# Editing a minibinder against archaeal Cas6

The target was the archaeal CRISPR-associated endoribonuclease Cas6.

Target sequence: MRLLIRLRAEKNQCYDFLYHHKMQGFIYNLLRDSGYGKLHDKRGYKFFSFSNIFPIKDMEEGETANFIIASPDRSLVLSLKAALDDVDVMKIGEMSFDVVGVKELEIRLKRHLRLLTATPLIIRIPERNYERYGIPENERKARYVYWRPKYSFEAFVKQLTENLVKKFNEFYGTDVGINELFERFVFRRTTATNVVIGGRDHVMVGSMWEFIWHDIDGIRRKIIAFGMDTGFGERNSLGFGFVNSR

Starting binder sequence: DDDDDDDDKLVERALKRSNDPNSLFNILSEAYTYGLLSPSNFSSYLSQFKKLSKEDQEKLIKMLREAAEELGDSDFYKALADALEEYVKKEYDS

Backbone model:
């Protein structure tokens, strides 16, 4: 389930490009007095994702913007919606907004499906997959490497498939064994973002993609719809891996 | 009719308010990700870089080189790191 949050600029303001942690902080603050008040301390998948604030531009007072929060956990989404009713002003760094609307959106996917990444996908290839995915021996690090464009694009979608199926099985308590989710995948560009983890800087690498299916089957379509709510790849709770249908 | 000028000003204003290596790195990277960069933004970037301490300048160069390495010698991040490192060498080489 997704929430489309309509915003109105409270003042003349510049777009804040450093929104990832600030937006995450806002979302965790909305959940503070709910059954999800400890979600930020939990290890493992958080099962939510979010968009940037769009359009990306500086705003004059009274101009409108949008923000989307998504989760496969309907209770989490409804907790956010309820908390948003009490928000007069949403502050994201240098940006201040009135919340002027909150709308529930359900993902409904067609058989001919086209997806576009809205925020970067973060994919790490773990050490157990180096041989299977053909990672060059001189580039193999302990534990993992970030996927790079010089590696095969099939390695990217294989690891992304493993990520989505693992999240799906953990969330629903299932044991689905799908190993091929993607039909056609078009690489667009690479990205890099610095994140502070445990007091240390860590440059994360990501990528932007288009994914296309001629006729996606029922189970694969369910996994992809789940992925659009929880986020593709890693670091979804920082706003990475947000994906839209076209 | 001047939407491209708006993108230049958007990134320029964001850079001008940045005073640390994490902010400068991420503003540039986000603008690059969404196709918002123009040649004029690099002048603004250098201006803010010059205001950083030597330690913070070196930290930013390290972030740019790490991004280039992780992306497999990306010309964008490598070229920027080379240019900034050259500035540091000239500034502190006496």

All structures and outcomes described here were computed rather than measured.

## Ser29Gly + Thr33Ser

Both edits lay in binder helix 2. Ser29 had hydrogen-bonded to the backbone of target Ala192, while Thr33 had rested against target Thr191 and Met208 and formed a backbone hydrogen bond to Arg189.

The design was predicted to bind more tightly than the starting binder and became the template for further edits. Gly29 hydrogen-bonded through its backbone to target Thr191, Ser33 kept only the Thr191 contact, and binder Phe25 reached target Val203. Smaller side chains may have let the helix settle closer to this target strand, although neither edit was tested alone.

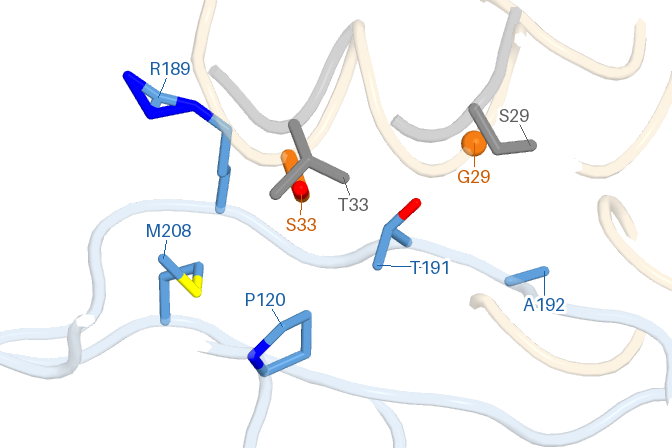
Thr33Ser and Ser29Gly near target Arg189, Thr191, Ala192 and Met208, with old side chains in gray, new ones in orange and target residues in blue. Only one of the repeated predictions is pictured each time, with dashes for its possible hydrogen bonds; a bond that most other predictions lack is treated as absent in the text.

## Leu10Ile + Arg17Met + Glu30Asp + Glu66Gln

In helix 1, Leu10 had packed against target Phe17, Ile56 and Lys57, and Arg17 had formed a salt bridge with target Glu94. Glu30 had touched target Phe17 and His20, and Glu66, in helix 4, had touched Val203.

This combination was predicted to weaken binding greatly, and the template was kept. No reliable pose emerged. Methionine could not have supplied arginine's salt bridge, but any of the edits might have contributed.

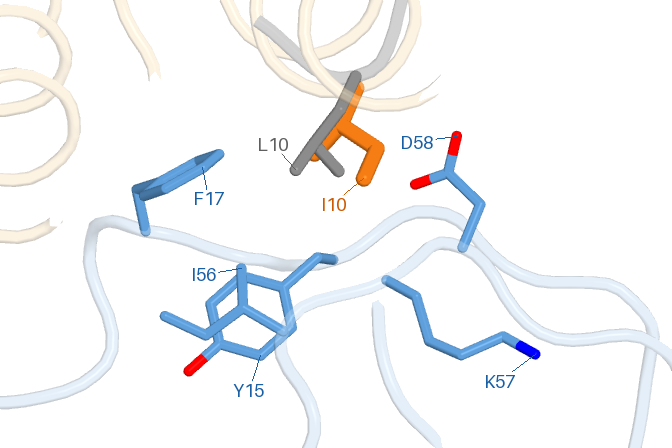
Leu10Ile beside target Phe17, Ile56 and Lys57.

## Glu30Gly

Glu30, in helix 2, had lain against target Phe17 and hydrogen-bonded to His20.

Replacing it with glycine was predicted to be severely damaging, so the edit was dropped. Gly30 only grazed Phe17, and binder Arg17 and Tyr34 lost hydrogen bonds to the target backbone. The position probably needed a side chain to cover the aromatic ring. Glycine's flexibility may also have loosened the helix.

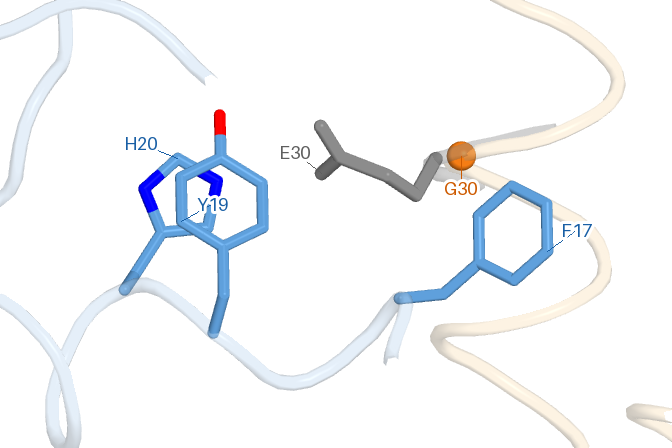
Glu30Gly with target Phe17, Tyr19 and His20.

## Glu30Asp + Glu69Lys

This design shortened Glu30, the partner of target Phe17 and His20, and reversed the charge of Glu69, whose backbone had hydrogen-bonded to target Arg148 from helix 4.

It was expected to be a much weaker binder and was set aside. Asp30 merely brushed its neighbors, whereas Lys69 preserved the backbone bond. Aspartate, one methylene shorter than glutamate, may have lacked the necessary reach, though a new positive charge near Arg148 could also have hurt.

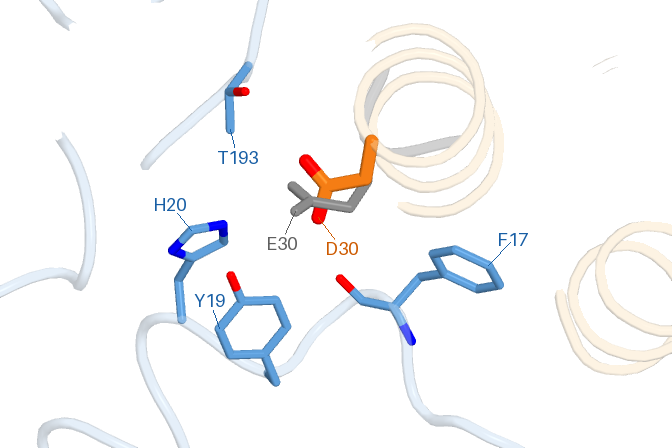
Glu30Asp among target Phe17, Tyr19, His20 and Thr193.

## Ile27Leu + Glu70Met

Ile27, in helix 2, had contacted target Phe17 and Leu18. Glu70, in helix 4, had paired with target Lys141, touched Val205 and bonded through its backbone to Arg148.

Together the edits were predicted to destabilize the complex substantially, and neither was retained. Without a dependable pose, the effect of reshaping residue 27 could not be separated from that of replacing residue 70.

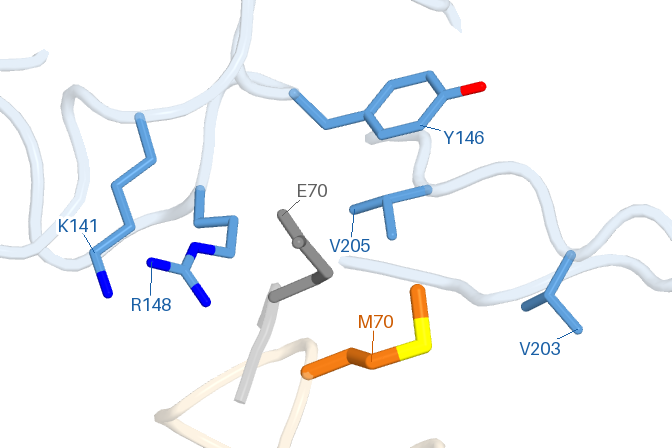
Glu70Met near target Lys141, Tyr146, Arg148, Val203 and Val205.

## Tyr34Ile

Tyr34, in helix 2, had packed against target Ile56 and hydrogen-bonded to the backbone of Ala118.

Isoleucine here was predicted to weaken binding sharply, leaving the template unchanged. The binder could not be placed with confidence. A short, branched side chain presumably could not replace the reach, flat surface and hydroxyl group of tyrosine.

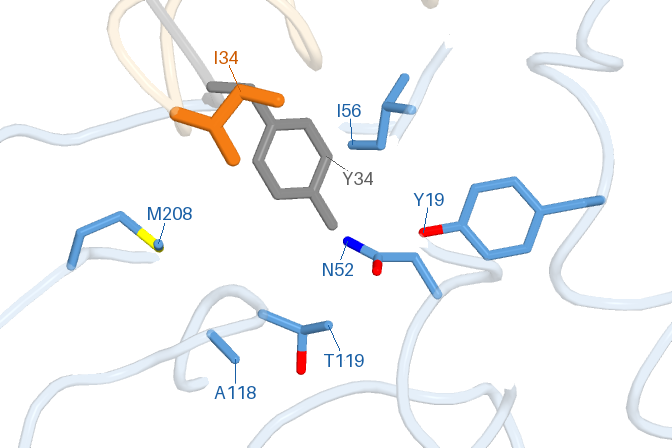
Tyr34Ile with target Tyr19, Ile56, Ala118 and Met208.

## Arg17Val + Phe25Leu + Glu30Tyr + Ser33Val

Arg17 had engaged target Cys14, Tyr15 and Glu94. Along helix 2, Phe25 had covered target Ala192, Thr193, Asn194 and Val203, Glu30 had met Phe17 and His20, and Ser33 had touched Thr191.

The design was predicted to bind far more weakly and was discarded. Its pose was too uncertain to interpret. Losing a salt bridge and a broadly packed ring was a plausible cost, but no individual edit could be blamed.

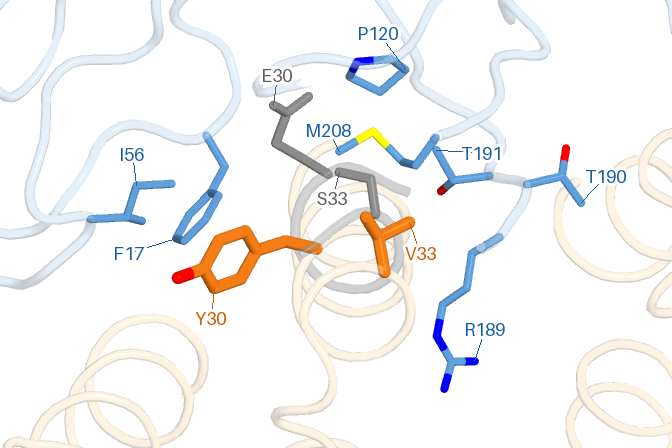
Glu30Tyr and Ser33Val with target Phe17, Ile56, Arg189 and Thr191.

## Ile27Val + Ala31Gly

These edits trimmed adjacent turns of helix 2. Ile27 had rested on target Phe17 and Leu18, while Ala31 had made only glancing contact with Phe17.

Binding was predicted to weaken, and the template stood. Val27 kept Phe17 but lost Leu18, and Gly31 remained marginal. Contacts elsewhere were both gained and lost. Reduced nonpolar packing or a more flexible helix could have accounted for the decline.

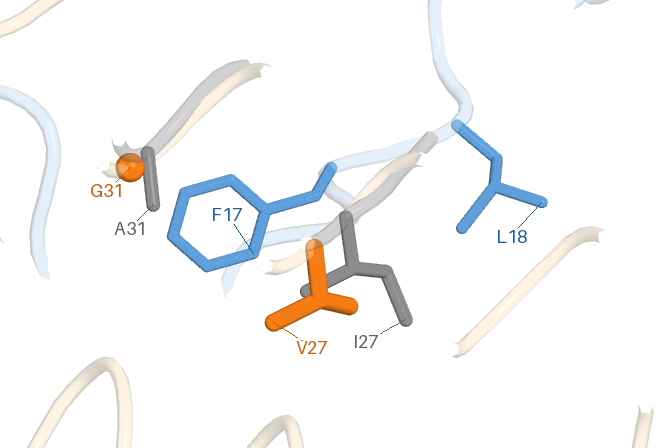
Ile27Val and Ala31Gly beside target Phe17 and Leu18.

## Leu10Lys + Ser23Glu

Leu10 had nestled against target Phe17, Ile56 and Lys57. Ser23, in helix 2, had scarcely reached target Leu18.

The pair was predicted to be highly damaging and was not carried forward. Lys10 retained only Lys57, Glu23 made faint contacts, and the salt bridge from binder Arg17 moved from target Glu94 to Asp58. A charged lysine probably suited this largely nonpolar patch poorly, especially beside another lysine, although Glu23 may have shared the responsibility.

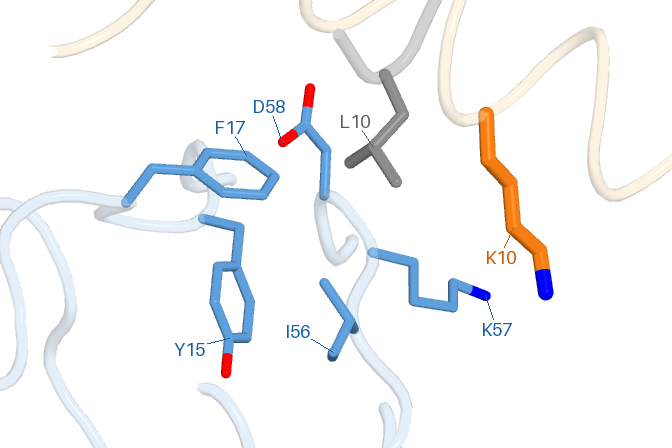
Leu10Lys with target Phe17, Ile56, Lys57 and Asp58.

## Glu70Leu

Glu70 had formed a salt bridge with target Lys141 and a backbone hydrogen bond to Arg148, while leaning on Val205.

The edit was predicted to strengthen binding, and this design became the template. Leu70 gave up both polar contacts but packed against target Val203 as well as Val205, and binder Asn26 gained a hydrogen bond to target Thr193. Covering the valines was apparently worth more than the salt bridge. The earlier Ile27Leu + Glu70Met result might therefore have reflected Leu27, or a poorer fit of methionine here.

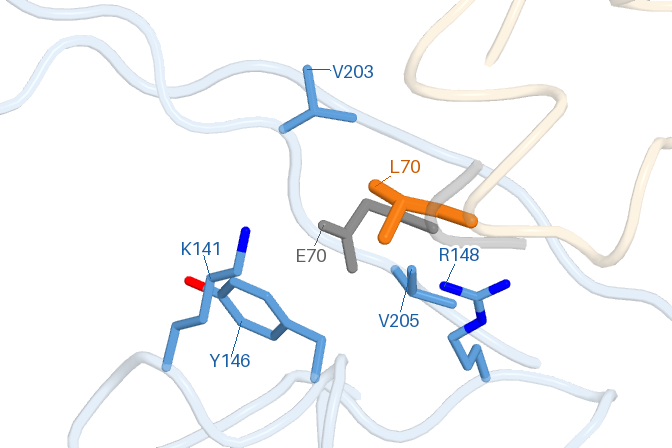
Glu70Leu with target Lys141, Tyr146, Val203 and Val205.

## Leu10Trp + Arg17Lys + Asn26Gly + Leu71Glu

Leu10 had contacted the target's Phe17 patch, and Arg17 had paired with target Glu94. Asn26, in helix 2, had hydrogen-bonded to target Thr193 and Asn194, and Leu71, in helix 4, had packed on Thr190, Thr191 and Val205.

A far weaker binder was expected from these edits, so none was kept. No trustworthy pose was found. Removing the asparagine's amide and putting a charge at a packed leucine position were both possible causes.

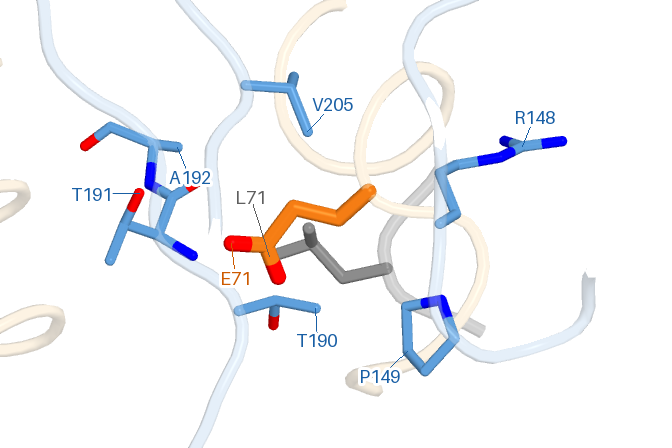
Leu71Glu near target Thr190, Thr191 and Val205.

## Ile27Val + Glu30Asp

Both edits shortened side chains facing target Phe17. Ile27 had also touched target Leu18, and Glu30 had hydrogen-bonded to His20.

The complex was predicted to be greatly destabilized, and the template was retained. Both new residues still reached Phe17, but their Leu18 and His20 contacts disappeared, as did the bond between binder Asn26 and target Thr193. This again suggested that short side chains served this site poorly.

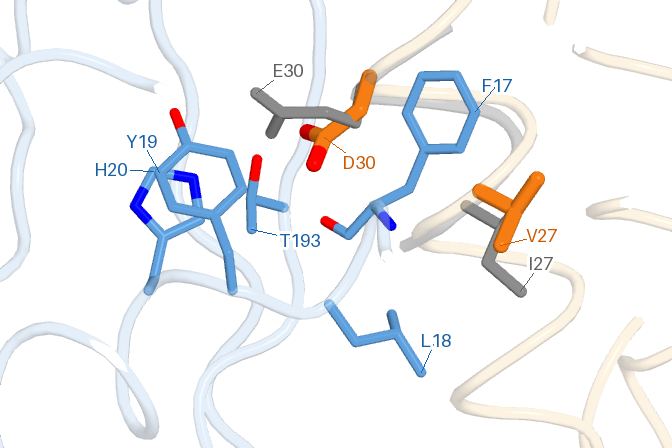
Glu30Asp and Ile27Val with target Phe17, Leu18 and His20.

## Glu30Phe + Tyr32Phe + Lys59Arg + Glu66Lys

In helix 2, Glu30 had contacted target Phe17 and His20, and Tyr32 had lain on Thr190 and Thr191. In helix 4, Lys59 had paired with target Asp201, and Glu66 had touched Val203.

These edits were predicted to be advantageous, and all entered the template. The pose shifted. Phe30 packed against target Phe17 and Ile56, Phe32 had no persistent contact, and Arg59 and Lys66 kept their predecessors' partners. Binder Ser33 gained a hydrogen bond to the target Thr190 backbone, while Ile27 lost target Leu18.

Extra nonpolar packing at position 30 may have offset the lost His20 bond, but Phe30 was never tested alone. The similar Tyr30 had fared poorly alongside different edits.

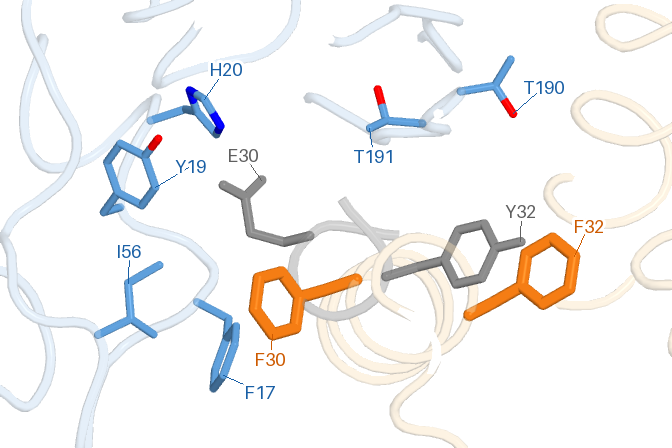
Glu30Phe and Tyr32Phe with target Phe17, Ile56, Thr190 and Thr191.

## Leu10Trp + Arg13Tyr + Arg17Lys + Asn26Val

In helix 1, Leu10 had packed against target Phe17, Ile56 and Lys57, while Arg13 and Arg17 had formed salt bridges with target Asp58 and Glu94, respectively. Asn26 had touched target Leu18 and hydrogen-bonded to the Asn194 backbone.

The design was predicted to bind much more weakly and did not replace the template. Trp10 kept leucine's partners and added a hydrogen bond to the Ile56 backbone. However, both salt bridges vanished, and Val26 lay against target Phe17 and Leu18 without reaching Asn194. The polar losses probably outweighed anything tryptophan offered.

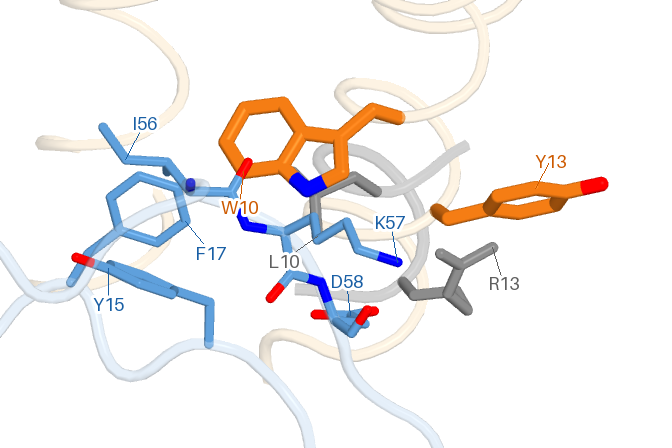
Leu10Trp and Arg13Tyr with target Phe17, Ile56, Lys57 and Asp58.

## Asn22Ser + Met63Ile

Asn22, in helix 2, had hydrogen-bonded to target Asn194. Met63, in helix 4, had spanned target Asn194, Asp201 and Val203.

A large weakening of binding was predicted, and both edits were dropped. Ser22 made no lasting contact, and Ile63 lost Val203. The pose moved, separating binder Leu10 from target Phe17, Phe25 from Val203, and Ser33 from Thr191. Both replacements may have been too short to hold the helices in place.

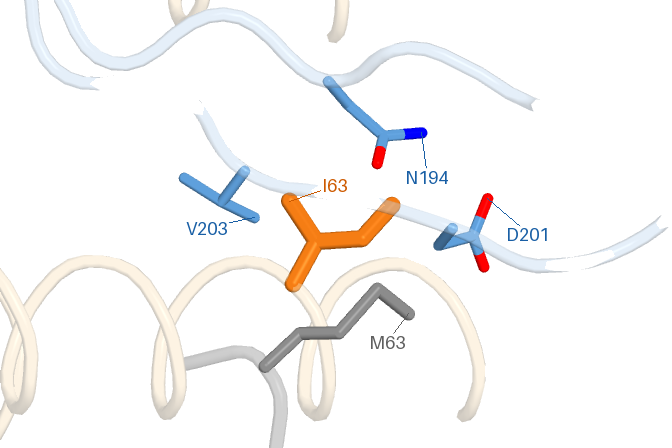
Met63Ile with target Asn194, Asp201 and Val203.

## The resulting binder

The best design carried Ser29Gly + Glu30Phe + Tyr32Phe + Thr33Ser + Lys59Arg + Glu66Lys + Glu70Leu. It was predicted to bind far more tightly than the starting binder, with a confidently modelled interface.

Final binder sequence: DDDDDDDDKLVERALKRSNDPNSLFNILGFAFSYGLLSPSNFSSYLSQFKKLSKEDQERLIKMLRKAAELLGDSDFYKALADALEEYVKKEYDS

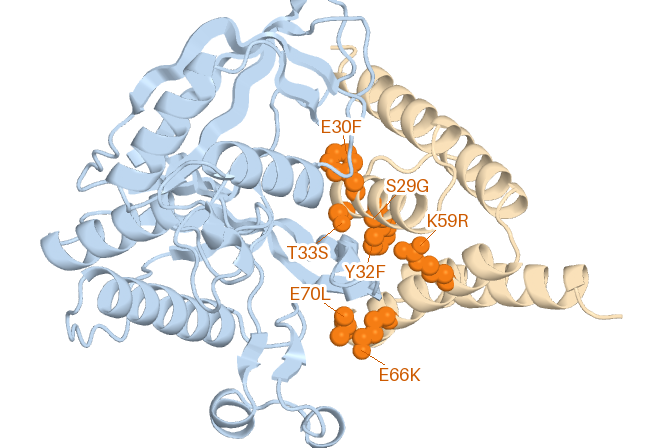
The final complex, with the target in pale blue, the binder in pale orange and side chains that differ from the start as orange spheres.

## What the predictions favored against Cas6

Around target Phe17 and Ile56, the predictions favored substantial nonpolar side chains: binder Leu10, Ile27 and Phe30. Along the target strand from Arg189 to Asn194, they favored small residues at binder positions 29 and 33, a packed ring at Phe25, and hydrogen-bonding amides at Asn22 and Asn26. Target Val203 and Val205 were best served by the nonpolar Met63, Leu70 and Leu71. The best design also paired binder Arg13, Arg17 and Arg59 with target Asp58, Glu94 and Asp201, respectively.

Single edits gave the firmest guidance: prefer leucine to glutamate at binder position 70, keep Tyr34 over isoleucine, and avoid glycine at 30. Combined edits argued more tentatively against shortening residues 22, 27, 30 or 63, placing charges at 10 or 71, and replacing Asn26 or the helix 1 arginines.